Interviewer: What is the target?

Designer: It is a DUF4440 domain-containing protein from Alphaproteobacteria, possibly one domain of a longer chain. The binder is a nanobody. Every structure and outcome here comes from a prediction model, with no binding measurements behind it.

Interviewer: Here are the sequences, each numbered sequentially along its chain, with no antibody numbering scheme.

Target: MTSVQTPEDMSPALAAAFNARDLDAMAALYEDEAVLIDEAGAKHQGIAAIKSALKDMLESGGVMTSSARLAVIVGDIALSGADWWLDPGDGGETLEGRSLEVLRRQSDGSWRYLIDCPSGFDKG

Starting nanobody: QVQLVESGGGLVQAGGSLRLSCAASGSISDASQAGWYRQAPGKQRELVAAILKSGTTYYADSVKGRFTLSRDNAKNTVYLQMNSLKPEDTAVYYCNVLIGGLYWGQGTQVTVSS

Predicted starting complex, target first:
């Protein structure tokens, strides 16, 4: 999988890795100390917890597509967000959501998740 | 509003090549994403290759180096060149395009015999 060179490509890159069922590629998009906030509002801190949460996402299946909606860069930090769609593939209804994430520029110029909130801050 | 029709599938022996085409009923030059997916019996639909509006491409590890995605905006067509085909590439192949909305084709069967 390709490293992310601009914040606008982050959500599509995660979706591509999800659709390829490539857990390692998904995890590589996160910093080791990143936080993933799941749909229930639970925090998964650190790459081990994040990989476990991502594995559960992969097992639920489907095809994810996303389109960048927002990217605001200040220095090495970006606030980013995307509209995403999940087609379950079993004839069920397409799920939709709007992510919000904080990204950090790495020393090689690529970007990684620092904070990832796939469902934004929807009420629980 | 956009219809996608895949073609180019068929039966081929292992080691062979096929070129899939995905013809769109309208312009895809402003599409934010176009891609190819596949689904084998009893398995989940999975990404094969995708290209973003930025030109960034993604390939599944299982096809990298063997498959090449391309887009011809003048013909409103997305292609998948499949080389060095293996029996495990057997699947129904679907294209999709994200342009204002998400559109899927109906699929084309690829069968690779050993």
């Amino acid at each position: 999988m390709t490293s992310v060179q601009t914040p606008e490509d982050m959500s599509p890159a995660l979706a591509a890795a999800f659709n390829a069922r490539d857990l390692d590629a998904m995890a590589a998009l996160y910093e080791d100390e990143a936080v993933l906030i799941d749909e229930a509002g639970a925090k998964h801190q650190g790459i081990a917890a994040i990989k476990s949460a991502l594995k559960d996402m992969l097992e639920s299946g489907g095809v994810m597509t996303s389109s960048a909606r927002l990217a605001v860069i200040v220095g090495d930090i970006a606030l980013s967000g995307a509209d995403w769609w999940l087609d379950p593939g079993d004839g069920g209804e397409t799920l939709e959501g709007r992510s919000l994430e904080v990204l950090r520029r790495q020393s090689d110029g690529s970007w990684r998740y620092l904070i990832d909130c796939p469902s934004g801050f929807d009420k629980g | 509003q956009v219809q996608l029709v895949e073609s180019g599938g068929g039966l081929v022996q292992a080691g062979g090549s096929l070129r899939l085409s995905c013809a769109a009923s309208g312009s895809i030059s402003d599409a934010s994403q176009a891609g190819w997916y596949r689904q084998a019996p009893g398995k989940q639909r999975e990404l094969v290759a995708a290209i973003l509006k930025s030109g960034t491409t993604y390939y599944a590890d299982s096809v990298k180096g063997r498959f090449t995605l391309s887009r011809d905006n003048a013909k409103n067509t997305v292609y998948l060149q499949m080389n060095s085909l293996k029996p495990e590439d057997t699947a129904v192949y679907y294209c999709n395009v994200l342009i204002g909305g998400l559109y899927w084709g109906q699929g084309t069967q690829v069968t690779v015999s050993s």

Which part of the target are we discussing?

Designer: A site with a helical stretch, running from D9 to A20, and a strand, from V63 to R69, along with nearby loop residues such as T2, R21 and D22.

Interviewer: The first round applies L52Y+T57R+Y59F to the nanobody's CDR2. How does it fare?

Designer: It ranks worse than the start. The edits add an aromatic ring at 52, add a positive charge at 57 and remove a hydroxyl at 59. Neither this variant nor the start is placed reliably on the target, so contacts cannot explain the difference.

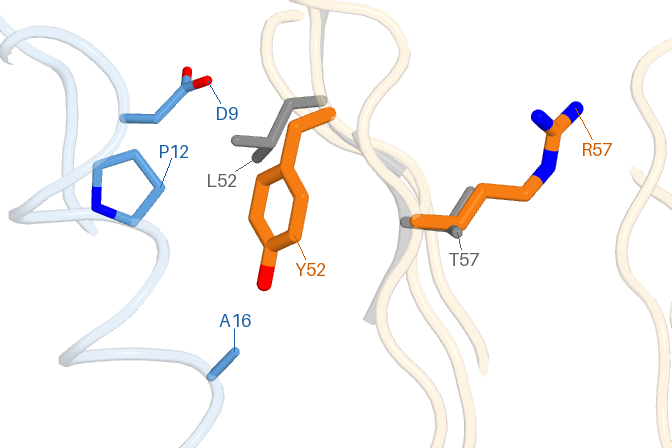
L52Y and T57R near target D9, P12 and A16, with old side chains in gray, new ones in orange and target residues in blue. These views use one predicted model apiece and draw its polar contacts as dashes; the text counts only contacts that most of the models share.

Interviewer: What about L102K, in CDR3?

Designer: That is predicted to be deleterious. A hydrophobic side chain becomes a charged one, but the binding position remains uncertain and no contact can be blamed.

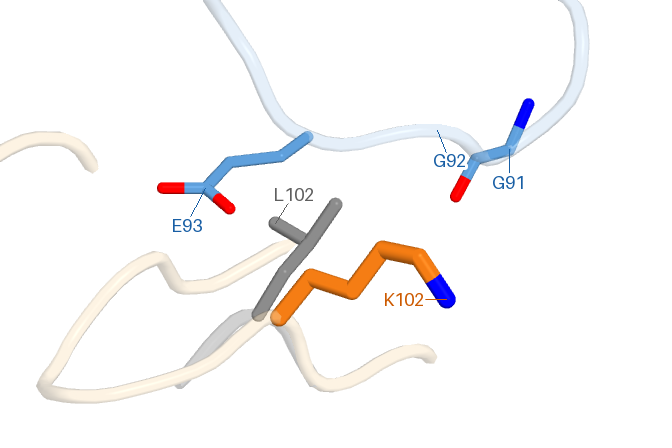
L102K with target G91, G92 and E93, the old binder superimposed on the new pose.

Interviewer: And L52N?

Designer: It ranks lower than the start. Asparagine is smaller and more polar than leucine, though without a settled pose I cannot say what that changes at the interface.

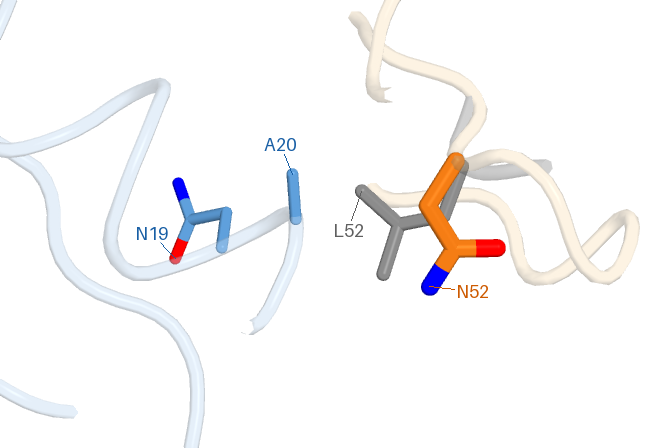
L52N with target N19 and A20, the old binder superimposed on the new pose.

Interviewer: What does S54N do in the same loop?

Designer: The predicted effect is negative. A small hydroxyl gives way to a longer amide, and the placement is still too uncertain to offer a reason. The start remains the best design so far.

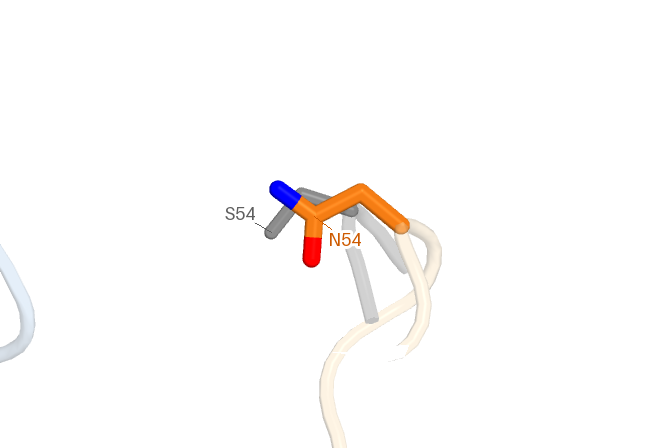
S54N, the old binder superimposed on the new pose, with no target residue close enough to draw.

Interviewer: How does L98Q in CDR3 compare?

Designer: It ranks better and is carried forward. The nanobody now has a defined pose, with Q98 resting against target T65 and hydrogen bonding to the backbone of S66. An exposed strand backbone offers polar groups that an amide can pair with and leucine cannot, which plausibly helps fix the nanobody in place.

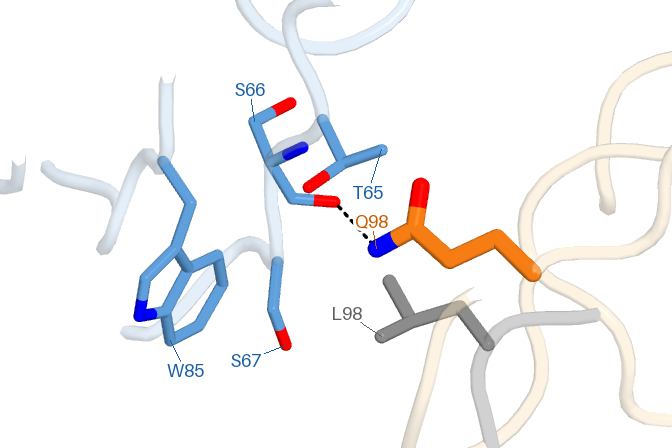
L98Q with target T65, S66, S67 and W85.

Interviewer: What happens when L52F is added to that?

Designer: It is predicted to be beneficial, and we keep it. L52 reached only target P12, whereas F52 lies across D9, P12, A13 and A16. Proline and alanines make a low, nonpolar surface on the helix, and a broad ring seems to cover it more fully than leucine does.

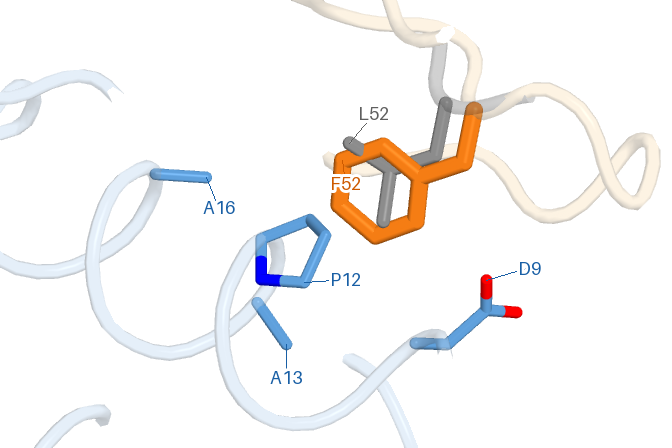
L52F with target D9, P12, A13 and A16.

Interviewer: Next is F52Y+S54D+T56G, all in CDR2.

Designer: That ranks far worse, and the pose becomes unreliable. In the best design so far, F52 covers the helix while S54 and T56 each hydrogen bond to target D9. Aspartate would bring a like charge next to D9, and glycine has no hydroxyl to offer. Any of the three edits could contribute.

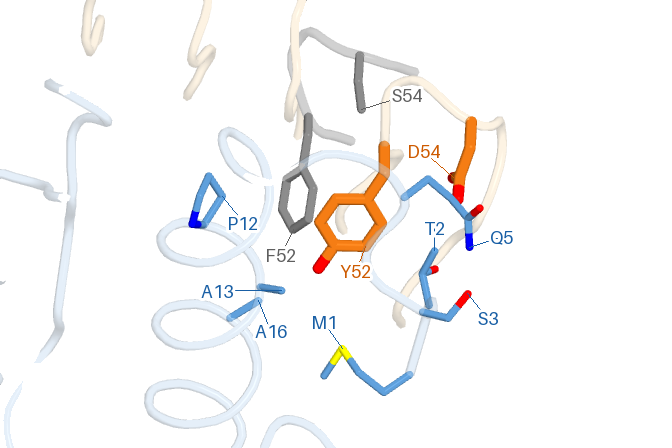
F52Y and S54D with target M1, T2, S3, Q5, P12, A13 and A16.

Interviewer: And F52Y alone?

Designer: Its predicted effect is strongly negative. One added hydroxyl is enough to leave the nanobody without a dependable placement. My inference is that the snug position of F52 against the helix leaves no room or partner for a polar tip.

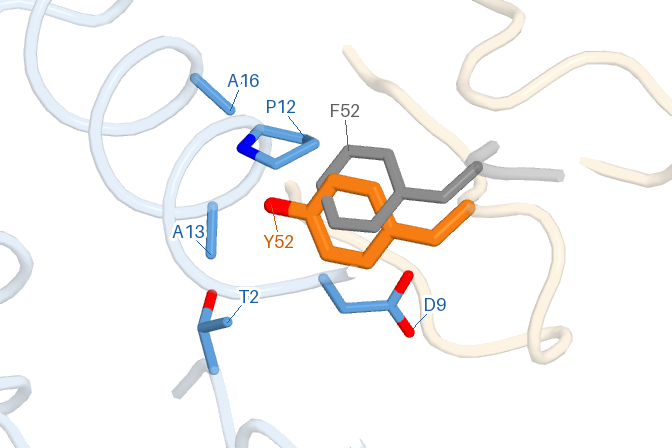
F52Y with target T2, D9, P12, A13 and A16.

Interviewer: What about S54A?

Designer: It ranks much lower. Serine hydrogen bonds to target D9, and alanine only grazes it. The nanobody's Y58 gains a hydrogen bond to target D22, but that does not make up the loss. Since the edit removes only a hydroxyl, the bond to D9 appears to matter a great deal.

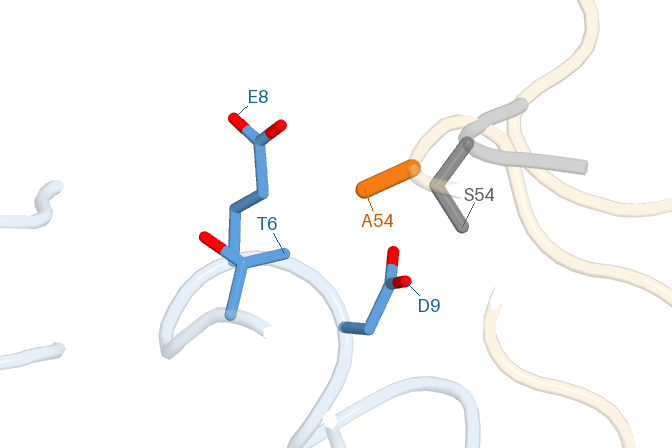
S54A with target T6, E8 and D9.

Interviewer: How does Y58F, also in CDR2, turn out?

Designer: It ranks higher and becomes the best design so far. Both rings sit against target A16, A17 and A20, so the contacts do not explain the gain. Perhaps this alanine patch simply suits a ring with no polar group.

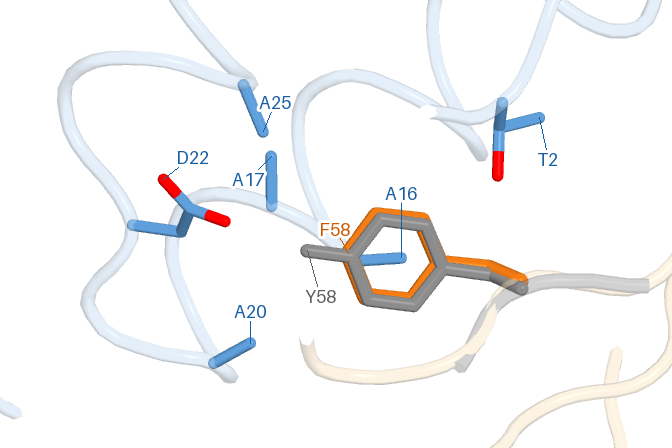
Y58F with target T2, A16, A17, A20, D22 and A25.

Interviewer: Now S54T+T56I+F58I.

Designer: The combination is predicted to be highly deleterious, with no trustworthy pose. Threonine keeps a hydroxyl at 54 but adds bulk, isoleucine at 56 cannot hydrogen bond to target D9, and the ring over the alanines is gone. This round cannot separate those effects.

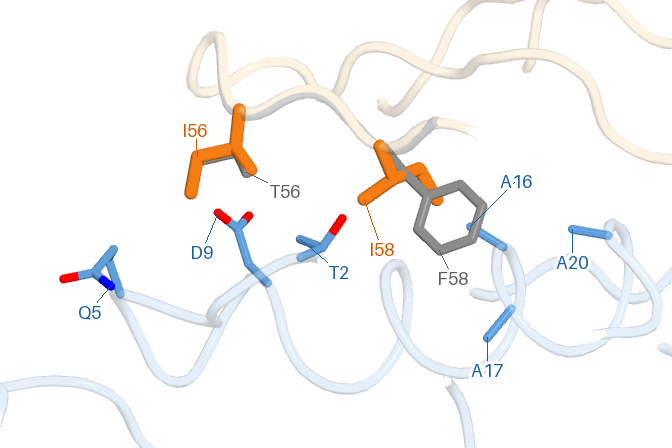
F58I and T56I with target T2, Q5, D9, A16, A17 and A20, the variant superimposed on the earlier design's pose.

Interviewer: What does F58V do by itself?

Designer: It ranks worse. V58 touches target T2 and loses the contacts F58 makes with A16, A17 and A20. Valine is probably too short to reach that patch, so being hydrophobic is not enough here.

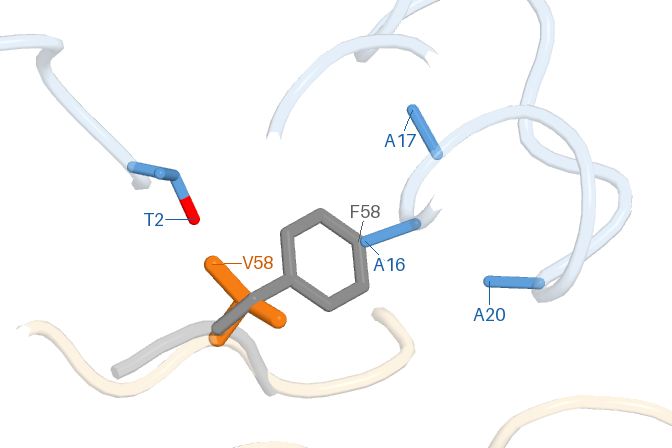
F58V with target T2, A16, A17 and A20.

Interviewer: And its neighbour, with T57Q?

Designer: The predicted effect is positive, so the edit stays. T57 made a hydrogen bond through its backbone to target T2, while Q57 hardly meets that residue. The contacts do not account for the improvement, though they suggest that bond is dispensable.

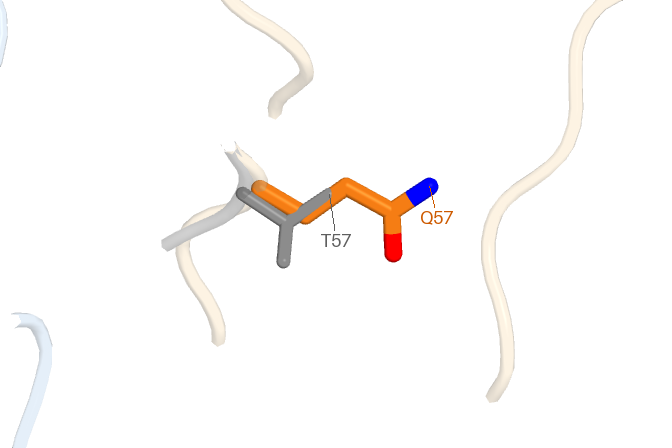
T57Q, with no target residue close enough to draw.

Interviewer: What about S32E+Q33E+L102K, spanning CDR1 and CDR3?

Designer: Together they rank better, and all three are carried forward. S32 had no consistent contact, but E32 hydrogen bonds to target S67, as Q98 now does too. E33 only brushes P12, like the glutamine before it. K102 keeps leucine's contact with T65 and also reaches V63, presumably using the nonpolar stem of its side chain.

The gain may come from a fuller hold on the strand, but no single edit can take the credit. L102K alone ranked worse in the starting design, so either its effect depends on context or the other edits outweigh it.

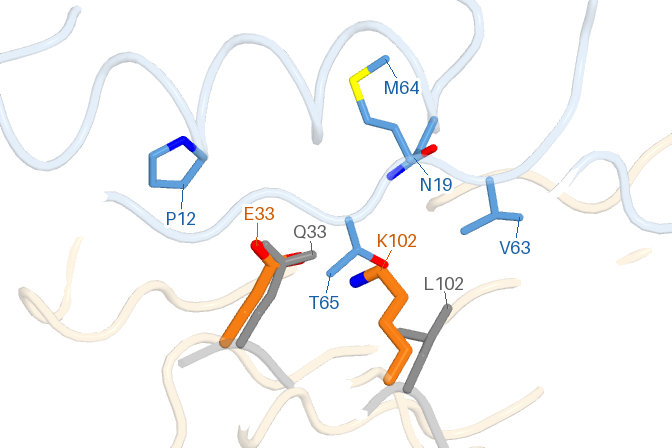
L102K and Q33E with target P12, N19, V63, M64 and T65.

Interviewer: How does F52Y+S54D+T56N fare on that background?

Designer: It ranks far lower, and the model no longer settles on a pose. Asparagine could in principle donate a hydrogen bond to target D9, as T56 does. But it arrives with a likely repulsive aspartate and a tyrosine that was costly alone, so its own effect is unknown.

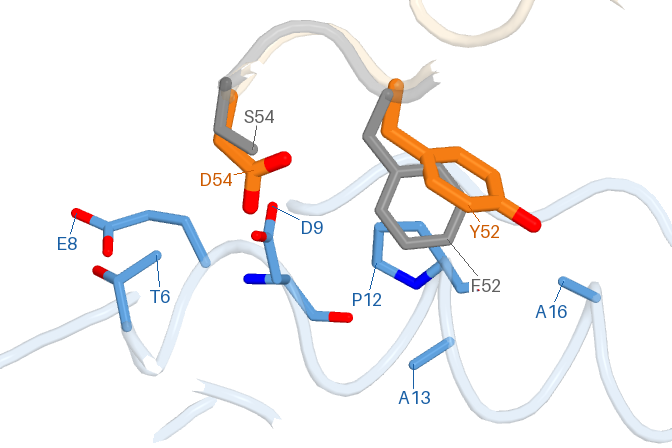
F52Y and S54D with target T6, E8, D9, P12, A13 and A16, the variant superimposed on the earlier design's pose.

Interviewer: And E33G+S54N+Q98R, one edit in each CDR?

Designer: The predicted effect is large and negative, and the placement is again uncertain. E33 had little contact to lose, although glycine may loosen its loop. S54N replaces a hydroxyl that bonds to target D9, and Q98R puts a longer, charged side chain where glutamine fits against T65, S66 and S67. The latter two are plausible causes, but neither is isolated here.

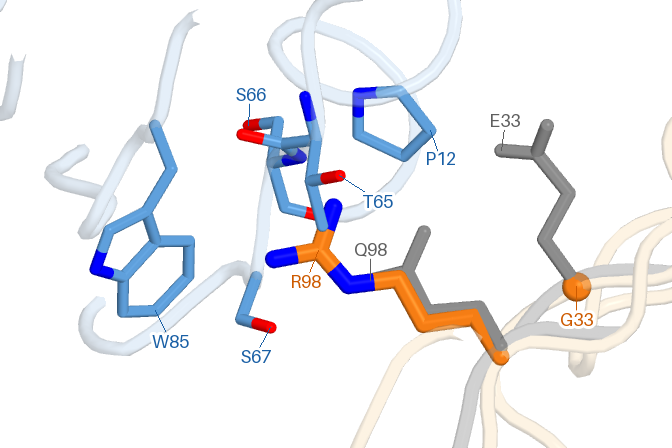
Q98R and E33G with target P12, T65, S66, S67 and W85, the variant superimposed on the earlier design's pose.

Interviewer: What does F52Y alone do to the current best design so far?

Designer: It ranks far worse. This time there is a pose to inspect: Y52 keeps contact with target P12 but loses D9, A13 and A16. That supports the idea that the hydroxyl stops the ring from settling against the helix.

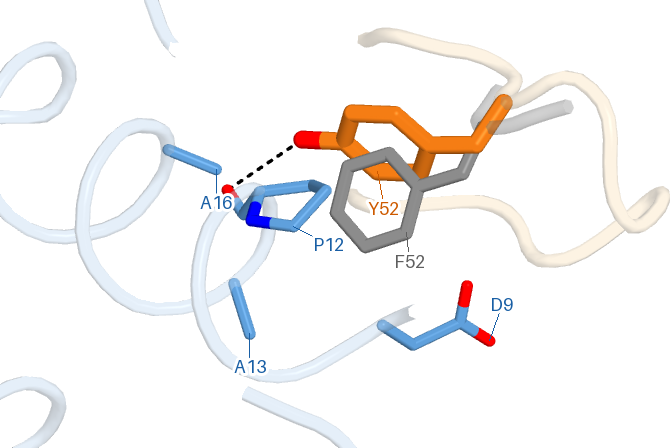
F52Y with target D9, P12, A13 and A16.

Interviewer: Which design comes out best overall?

Designer: The one carrying S32E+Q33E+L52F+T57Q+Y58F+L98Q+L102K. It ranks far better than the start and has a confidently predicted interface, though whether it really binds is unknown.

Its sequence is: QVQLVESGGGLVQAGGSLRLSCAASGSISDAEEAGWYRQAPGKQRELVAAIFKSGTQFYADSVKGRFTLSRDNAKNTVYLQMNSLKPEDTAVYYCNVQIGGKYWGQGTQVTVSS

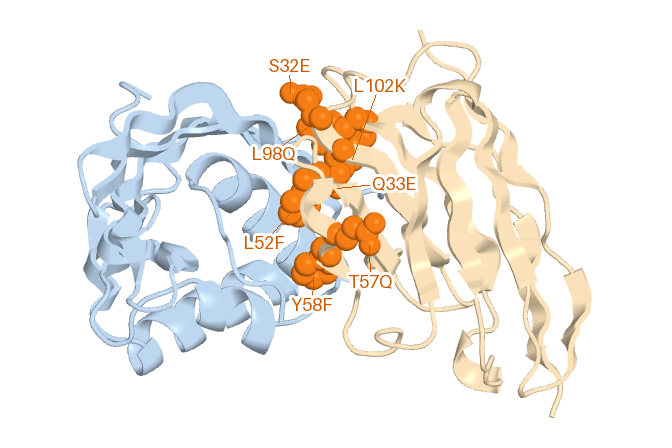
The final complex, with the target in pale blue, the binder in pale orange and side chains that differ from the start as orange spheres.

Interviewer: So what does this target want from a binder?

Designer: On the helix, the predictions favor plain aromatic rings: binder F52 over target P12, A13 and A16, and F58 over A16, A17 and A20. They also favor small hydroxyl side chains facing target D9, with the clearest evidence for S54 and only combined edits testing T56.

On the strand, they favor glutamine at 98, bonding to the S66 backbone and to S67. E32 at target S67 and K102 along V63 and T65 are supported only as part of a group.

The nanobody's framework completes the modelled interface, although no round tests it. Y37 bonds to target N19 and touches V63, Q44 and the R45 backbone bond to R21, L47 lies against A16, N19 and A20 with a backbone bond to N19, and W104 rests on V63.

The predictions argue against tyrosine at 52, losing the hydroxyl at 54 and shrinking the ring at 58 to valine. A negative charge beside target D9 also looks unfavorable, though it appears only alongside other edits.